A lone tryptophan stands out among the strand residues of this site, flanked by acidic side chains, a helix and a greasy loop. The target is a regulator of ribonuclease activity B domain-containing protein from Bhargavaea, possibly just one domain of it, and the binder is an antibody Fv.

Target sequence: MFPNDDDGLVLQMLKDEGIDFSIPQPLDFAISCPDKRSAKKILKALKREGFTAEIEEDEGEWSCYAFVVTHLDYDTIVEIQERLHQLATPFDGQSDGWGVMVVPED

Starting Fv: VH: EVQLVESGGGLVQPGGSLRLSCAASEFTSSLRGMSWVRQAPGKGLEWVSVITRDGYTSYADSVKGRFTISRDSSKNTLYLQMNSLRAEDTAVYYCARAGVWYTIKYWGQGTLVTVSS VL: DIQMTQPPSPLFASVGDRVTITCRASQSIAYFLAWYQQKPGKAPKLLIYKASTLKSGVPSRFSGSGSETEFTLTISSLQPDDFATYYCQQTFVTPWTFGQGTKVEIK

Predicted starting complex, target first:
């Protein structure tokens, strides 16, 4: 039973596929960055806050990624996105969603 | 910018083995998944295998038990060990790196594997 | 496995045409849908991810729409550079299956 938004939709579909919500999963959170300088500052802010993170360039576009191992919990995922947004906005960055590369069960 | 360069393709007889390598110019970490995707001559794309950030692996049914994906983070290299090769494994093999939405943002140029007597 | 179905190839079109290519999933994949363009002898190139988000550097004449099971790639005014094969891919759950491809050819 999840809220009717993009985060809730993803969580409901993962639950319907039988993904184990009782264990932590490796989540990836994206942050869009206007340029390299912003991406580097955001990366530094994320690492200072304790996030595992990296930056990436693709055809002149810059992104920062945070990697968090945590439970598939709606409130937790929203809270992380809000915190990443707060850390990014001073440097003109924006939280840009999340995903999980879920390992198929045996 | 990420550049992916495959190598190790060639001609091999049925039942033979090959190991494909994929060198990455900027292998910032093992934090995101790497994949192999293949394309038989004149055919569509077929996903082959993935190794995830945490080291879990998954394979298409058509290659399960015969192919093994692995990586060596110290060399920024992804591998595909292909054993018991069959004619239907003939394809261009692409090394691929997924982004957050698990789409393939980075493709290598491919290496051709031909399995023929 | 989730099957992805595209219309039969080829799709014949002229420069300037509005071209639509559909992709149908055998079960809901929400918005976990990508579109790729491939030209002969080249690796595929990502055009659209998350069903409707245009990858940086892709011309604005490309757009994507749809959700759950039915998706559409649209080229608003076909250009000579757009004659290619287009693949959809679901990225919700492994195996991350591709559609069989739709080749856009000159009429």
């Amino acid at each position: 039973m999840f809220p009717n938004d993009d985060d809730g939709l993803v969580l409901q579909m993962l639950k319907d596929e039988g993904i184990d919500f009782s264990i932590p999963q490796p989540l990836d959170f994206a942050i869009s960055c206007p340029d390299k300088r912003s991406a580097k500052k955001i990366l530094k802010a994320l690492k200072r806050e304790g996030f595992t993170a990296e930056i990436e360039e693709d055809e002149g576009e810059w992104s920062c990624y945070a990697f968090v191992v945590t439970h598939l919990d709606y409130d937790t995922i929203v809270e992380i996105q809000e915190r990443l947004h707060q850390l990014a906005t001073p440097f003109d960055g924006q939280s840009d969603g999340w995903g999980v590369m879920v390992v198929p069960e045996d | 910018e990420v550049q992916l360069v495959e190598s190790g393709g060639g001609l091999v007889q049925p039942g033979g083995s090959l190991r494909l390598s994929c060198a990455a110019s900027e292998f910032t970490s093992s934090l995101r998944g790497m994949s192999w995707v293949r394309q038989a001559p004149g055919k569509g794309l077929e996903w082959v295998s993935v190794i995830t950030r945490d080291g879990y692996t998954s394979y298409a049914d058509s290659v399960k038990g015969r192919f093994t994906i692995s990586r060596d983070s110290s060399k920024n290299t992804l591998y595909l060990q292909m054993n018991s090769l069959r004619a239907e494994d003939t394809a261009v093999y692409y090394c691929a790196r997924a982004g957050v939405w698990y789409t393939i943002k980075y493709w290598g140029q491919g290496t051709l594997v031909t399995v023929s007597s | 496995d989730i099957q992805m179905t595209q219309p039969p190839s080829p799709l014949f079109a002229s420069v300037g045409d509005r071209v639509t290519i559909t992709c149908r999933a055998s079960q809901s994949i929400a918005y976990f849908l990508a579109w790729y363009q491939q030209k002969p002898g080249k690796a595929p190139k990502l055009l659209i991810y998350k069903a409707s988000t245009l990858k940086s550097g892709v011309p604005s004449r490309f757009s994507g729409s749809g959700s759950e099971t039915e998706f559409t790639l649209t080229i608003s005014s076909l250009q000579p550079d757009d004659f290619a094969t287009y693949y959809c891919q679901q990225t919700f759950v492994t195996p991350w299956t591709f559609g069989q491809g739709t080749k856009v050819e000159i009429k």

Every structure and verdict here comes from computation, with no affinity ever measured. H: and L: mark the antibody's heavy and light chains, target residues have no prefix, and numbering runs sequentially along each chain. Each step is compared with the parent sequence, the best design up to that point.

## Step 1: Two arginines

Q: H:R32 in CDR-H1 forms a salt bridge with E56 and lies against Y65 and F67. H:R53 in CDR-H2 pairs with D28 and touches P26 and F67. What follows from H:R32I with H:R53A?

A: The pair is predicted to be severely damaging, and no reliable complex emerges. Removing both positive charges from an acidic face is a plausible cause, though their separate shares are unknown.

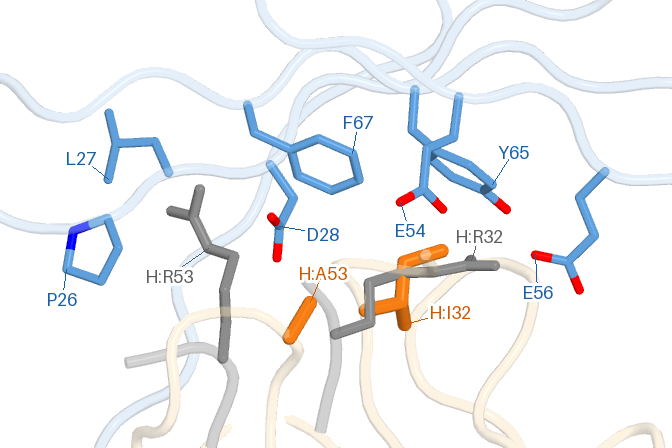
H:R32I and H:R53A near D28, E56 and F67, with old side chains gray, new ones orange and target residues blue. Dashes in these pictures mark polar contacts in a single prediction; only those that persist from model to model count as bonds in the text.

## Step 2: Small residues

Q: H:G33 grazes M101, L:S28 grazes M13, and L:A30 rests on the helix at L9 and M13. How do H:G33D, L:S28G and L:A30R fare?

A: They are expected to hurt badly. The binding arrangement becomes too uncertain to read, but placing charges beside hydrophobic side chains may be costly.

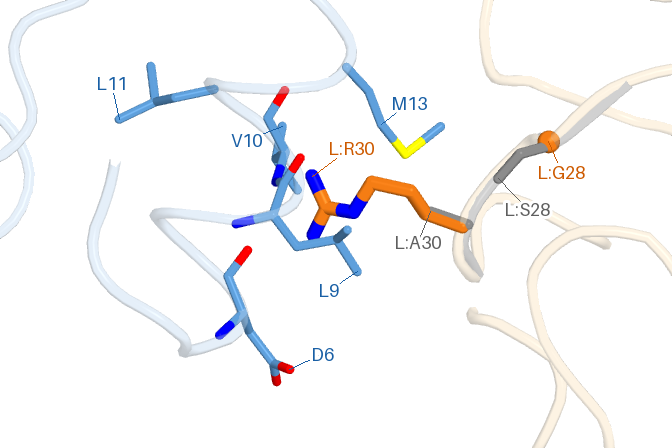
L:A30R and L:S28G near L9 and M13, with the variant overlaid on the parent's pose.

## Step 3: A CDR-H2 tyrosine

Q: H:Y56 leans on V103 in the target's loop. What does H:Y56I do?

A: It is predicted to be advantageous and enters the parent sequence. Isoleucine touches the same valine, so the contacts alone do not explain the gain. A compact aliphatic group may simply fit better than a ring.

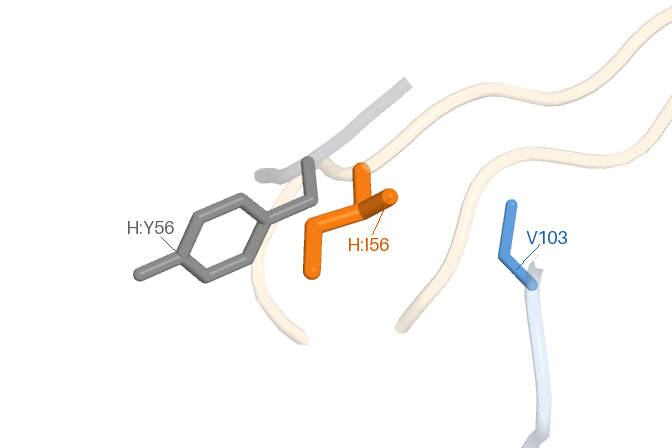
H:Y56I beside V103.

## Step 4: Polar replacements

Q: H:I56 now covers V103, while L:F92 in CDR-L3 meets M13 and E17. What about H:I56T with L:F92H?

A: The combination is predicted to be tolerated, and the parent sequence stays. Both residues keep their partners, and the histidine also reaches V102, with a hydrogen bond between backbones. Elsewhere, contacts with L9, M13 and D96 appear as H:R53 releases D28, so gains may offset losses.

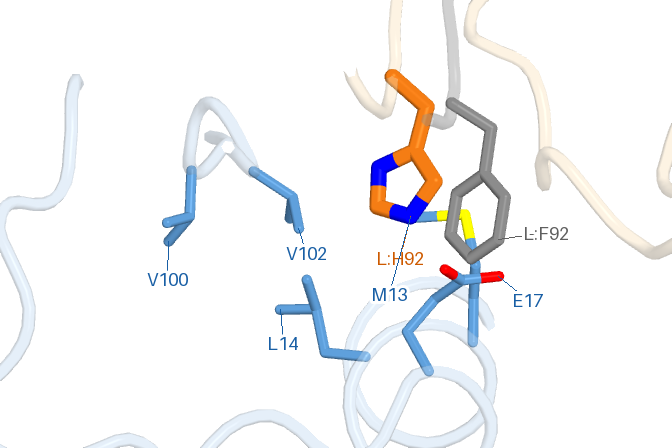
L:F92H near M13, E17 and V102.

## Step 5: Proline in CDR-H1

Q: H:L31 sits against E54. How is H:L31P received?

A: Little change is expected, and leucine remains. Proline only brushes E54, and H:Y102 loses its hydrogen bond to the V100 backbone. Neither contact seems decisive here.

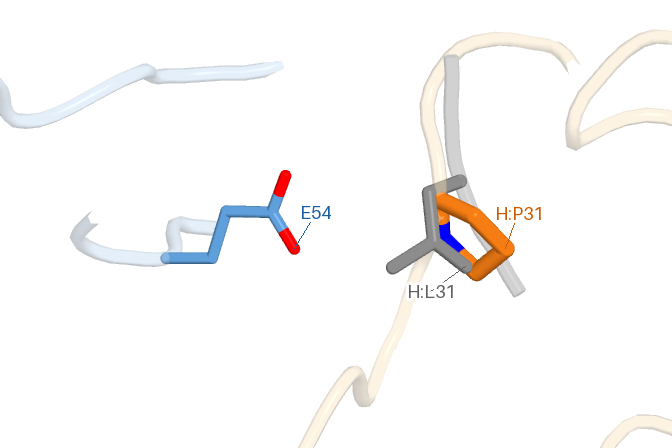
H:L31P beside E54.

## Step 6: A CDR-H3 lysine

Q: H:K105 donates a hydrogen bond to Y65. What happens with H:K105Q?

A: This is predicted to be tolerated, without being adopted. Glutamine makes only glancing contact with D58 and Y65, suggesting that the lysine's bond and charge contribute little in this parent.

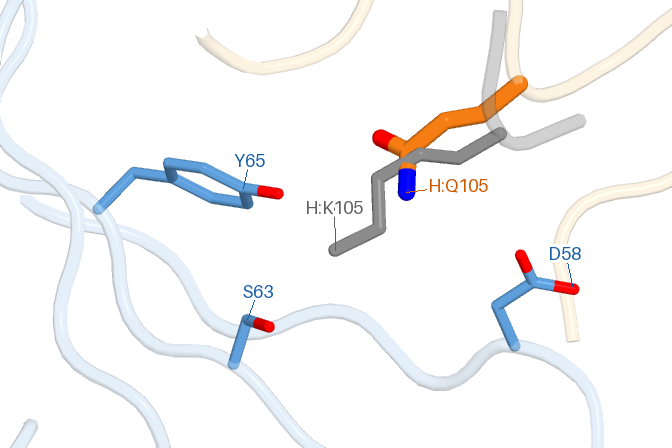
H:K105Q near D58 and Y65.

## Step 7: One in each chain

Q: H:S58 touches V103, and L:I29 skims M13. Where do H:S58N and L:I29P lead?

A: They are expected neither to help nor to hurt, so neither is kept. Both contacts persist, and the backbone of H:E1 gains a hydrogen bond to E57. Such light contacts probably leave room for variation.

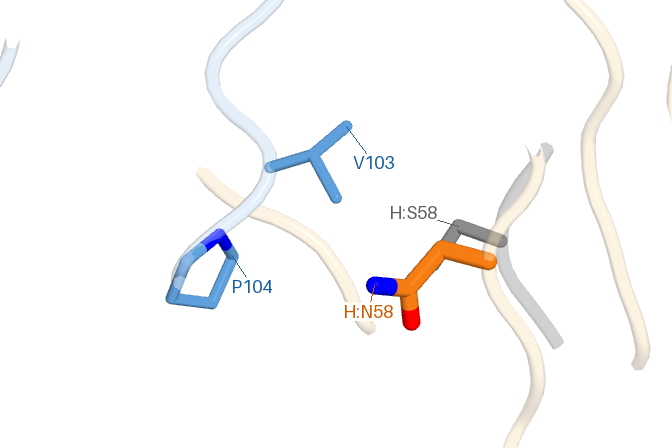
H:S58N near V103 and P104.

## Step 8: Moving charges

Q: H:D54 lies on P26, H:R97 in CDR-H3 bridges to E54 and E56, and L:V93 nestles against V102 and P104. What comes of H:D54Y, H:R97F and L:V93D?

A: Heavy damage is predicted, with no trustworthy docking. Losing the arginine's salt bridges could be responsible, as could placing an acid against a hydrophobic loop or adding bulk near P26.

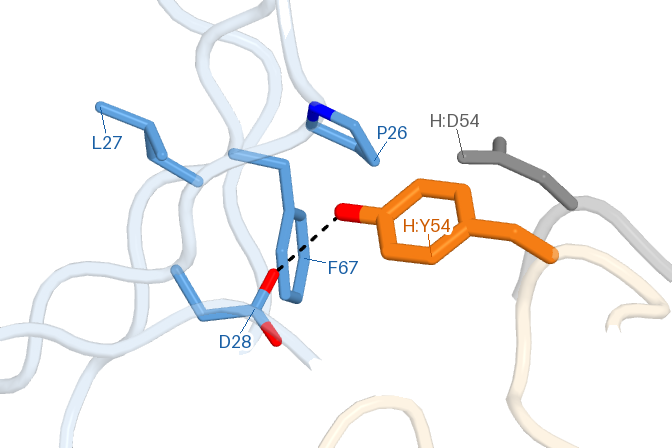
H:D54Y near P26, D28 and F67.

## Step 9: The light chain

Q: L:S56 contacts E61, including a hydrogen bond from its backbone. L:F92 covers M13 and E17, and L:T94 bonds backbone to backbone with V102. What of L:S56N, L:F92L and L:T94K?

A: The set is expected to hurt. Asparagine still touches E61 but lacks the bond, leucine keeps only M13, and lysine merely grazes V103. L:V93 also leaves V102, so a looser hold by CDR-L3 is one likely explanation.

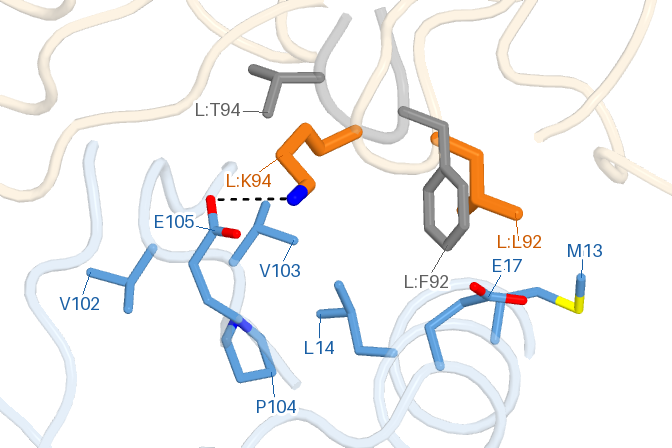
L:F92L and L:T94K near M13, E17, V102 and V103.

## Step 10: Lysine to arginine

Q: L:K55 in CDR-L2 forms a salt bridge with D58. Does L:K55R make a difference?

A: It is predicted to be tolerated, and the parent sequence is unchanged. Arginine makes the same bridge, so either positive side chain appears to serve.

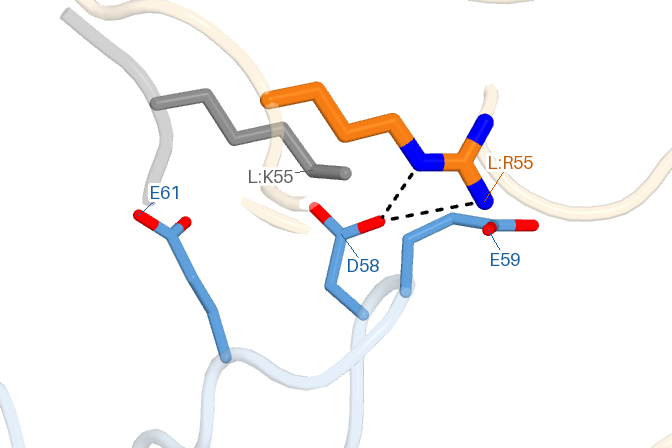
L:K55R near D58, E59 and E61.

## Step 11: A CDR-H2 aspartate

Q: H:D54 rests on P26. What does H:D54S bring?

A: The predicted effect is neutral, and aspartate stays. Serine almost loses P26, H:K64 parts from D106, and L:T94 gains a bond to the V102 backbone. The aspartate looks dispensable, which makes its loss alone an unlikely explanation for step 8.

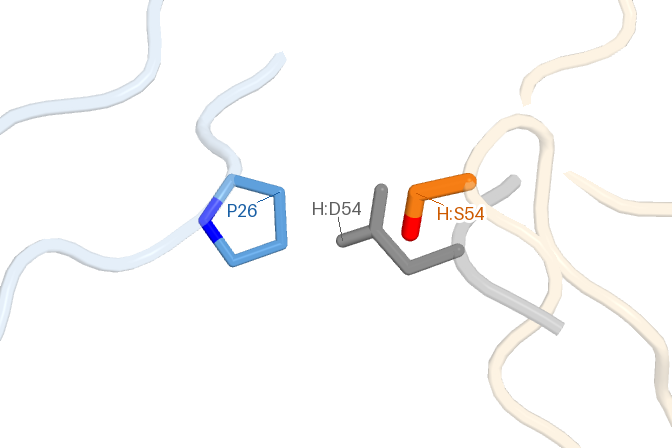
H:D54S beside P26.

## Step 12: Arginine to lysine

Q: H:R53 pairs with D28 and lies against F67. How does H:R53K compare?

A: The substitution is predicted to be tolerated, though it is not carried forward. Lysine finds no lasting partner, so the D28 bridge seems optional, as in step 4. That shifts suspicion for step 1 toward H:R32I, without isolating it.

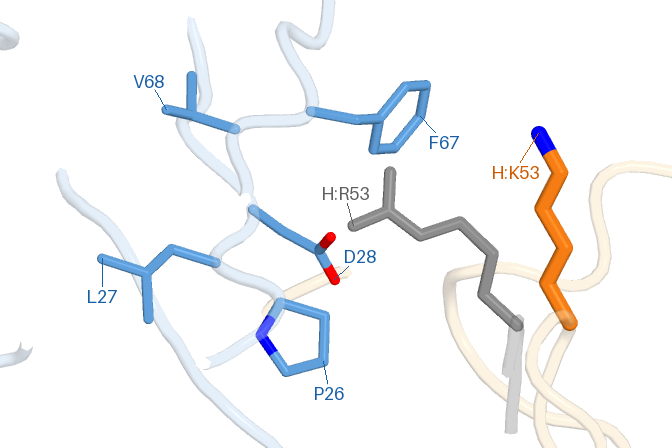
H:R53K near D28 and F67.

## Step 13: More hydrophobic side chains

Q: H:T52 touches M101, H:R53 holds D28 and F67, and L:Y31 spans D6, L9 and V10. What results from H:T52V, H:R53Y and L:Y31F?

A: Together they are predicted to be damaging. Valine keeps M101, tyrosine lies on F67 and V69 without the salt bridge, and phenylalanine loses L9. Since that bridge seems optional, the ring's bulk or the lost hydroxyls may matter more.

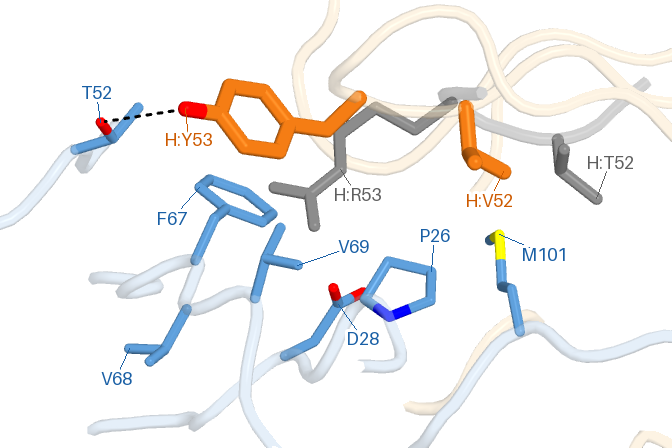
H:R53Y and H:T52V near D28, F67, V69 and M101.

## Step 14: Longer aliphatics

Q: L:A30 touches M13, and L:V93 meets V102 and P104. What do L:A30L and L:V93I do?

A: They are expected to help, and both join the parent sequence. Leucine spans L9 and M13, while isoleucine reaches E17, I19 and P104. Fuller hydrophobic packing probably outweighs the loss of H:Y102's bond to the M101 backbone, though neither substitution can take sole credit.

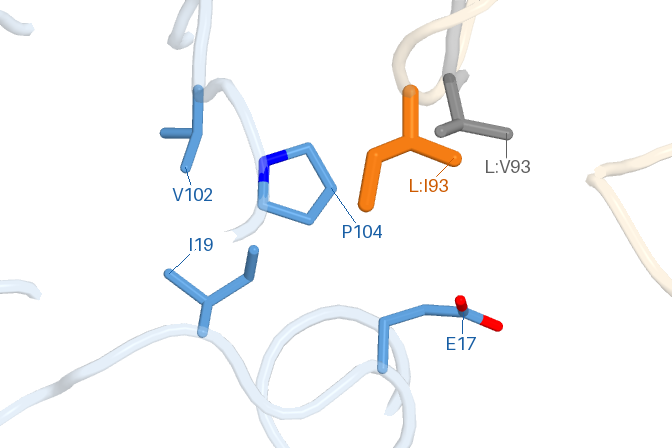
L:V93I near E17, I19, V102 and P104.

## Step 15: A CDR-H1 glycine

Q: H:G33 has only faint contact with M101. What is the effect of H:G33E?

A: It is predicted to be damaging. Glutamate packs against M101 but brings its negative charge close to D28. Repulsion is the likely cost, and may also have affected the aspartate in step 2.

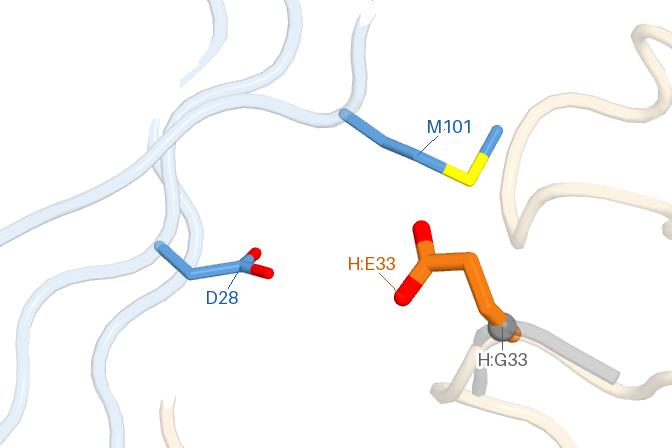
H:G33E near D28 and M101.

## Step 16: CDR-H1 and CDR-H2

Q: H:S29 brushes E54, while H:I56 and H:S58 both touch V103. How do H:S29E, H:I56W and H:S58T turn out?

A: Expect this trio to hurt. Glutamate stays near the acidic E54, tryptophan keeps V103, threonine shifts to P104, and H:D54 leaves P26. A preference for compact residues at H:56 would fit steps 3 and 4, but the added acid is also a suspect.

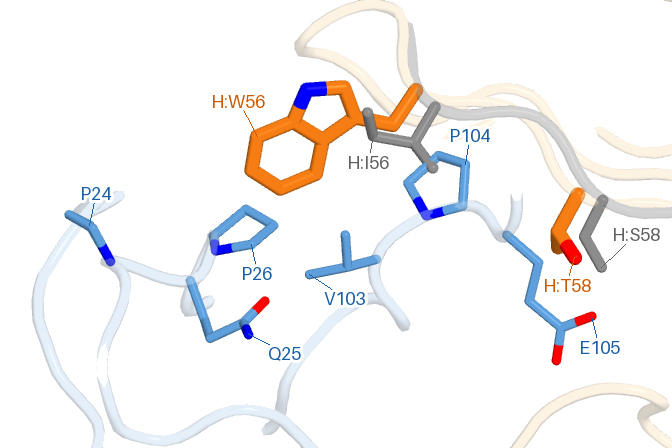
H:I56W and H:S58T near P26, V103 and P104.

## Step 17: The CDR-H3 tryptophan

Q: H:S30 skims E54. H:W101 packs against V10, W98, G99 and V100, and bonds to the W98 backbone. What about H:S30R with H:W101Y?

A: The prediction is that they are damaging. Arginine finds no stable partner, and tyrosine trades the tryptophan's contacts for a bond to the D96 backbone. Packing lost without adequate replacement may be the reason.

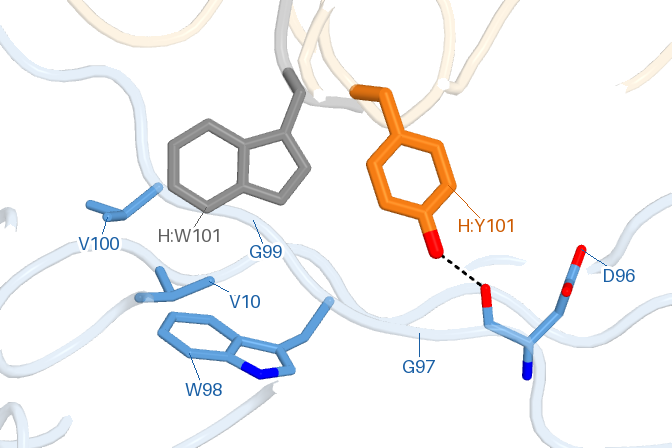
H:W101Y near V10, D96 and W98.

## Step 18: CDR-H1 and CDR-H3

Q: H:S29 grazes E54, H:V100 touches Y65, and H:W101 lies across V10 and W98 through V100. What follows from H:S29V, H:V100I and H:W101F?

A: The set is predicted to be advantageous and becomes the parent sequence. H:V29 makes no steady contact and H:F101 only brushes W98, but H:I100 spreads over D28, F29, A30, Y65 and W98. H:T28 and H:L31 also gain contacts with E54. The isoleucine may supply the compensation missing in step 17, although it is never tested alone.

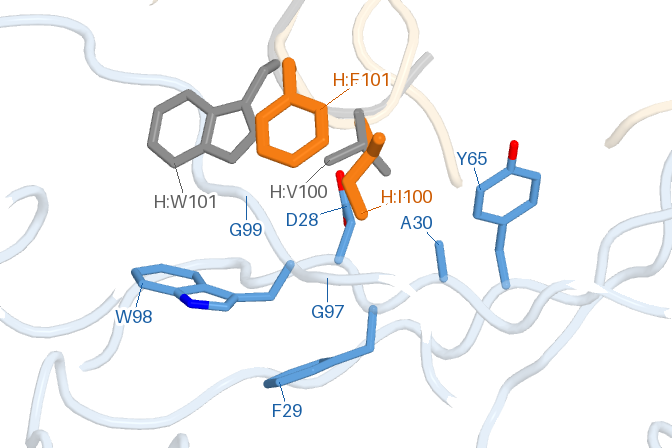
H:V100I and H:W101F near D28, A30, Y65 and W98.

## What the target wants

The best design carries H:S29V, H:Y56I, H:V100I, H:W101F, L:A30L and L:V93I. It is predicted to be far better than the start, with a confidently modelled interface.

Final Fv: VH: EVQLVESGGGLVQPGGSLRLSCAASEFTVSLRGMSWVRQAPGKGLEWVSVITRDGITSYADSVKGRFTISRDSSKNTLYLQMNSLRAEDTAVYYCARAGIFYTIKYWGQGTLVTVSS VL: DIQMTQPPSPLFASVGDRVTITCRASQSILYFLAWYQQKPGKAPKLLIYKASTLKSGVPSRFSGSGSETEFTLTISSLQPDDFATYYCQQTFITPWTFGQGTKVEIK

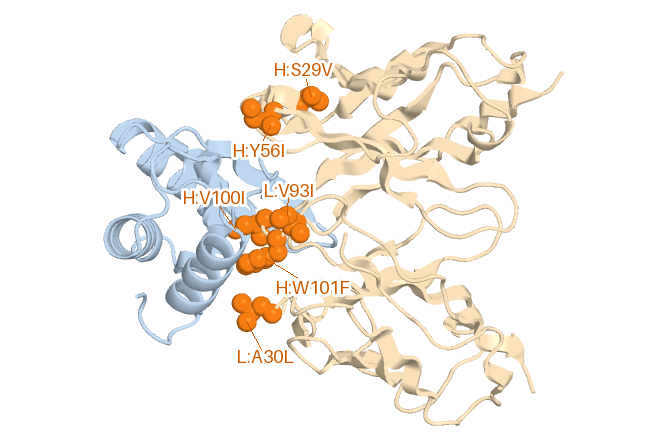
The final complex, with the target pale blue, the binder pale orange and side chains that differ from the start as orange spheres.

The predictions favor medium-sized aliphatic side chains at the hydrophobic patches: isoleucine at H:100 on the strands around Y65 and W98, leucine at L:30 on the helix, and isoleucines at H:56 and L:93 along V102 to P104. Of these, only H:Y56I shows its benefit in isolation. Every favored design also retains H:Y102 along G99 to M101 and a ring at L:92 against M13 and E17.

They also favor keeping H:R32 and H:R97 opposite E54 and E56, although each is removed only alongside other substitutions. H:53, H:54, H:105 and L:55 accept modest polar replacements.

The clearest thing to avoid is an acid at H:33, close to D28. On weaker evidence from combined substitutions, the predictions also disfavor charges at L:30 and L:93, large rings at H:53 and H:56, and giving up H:W101 without new packing nearby.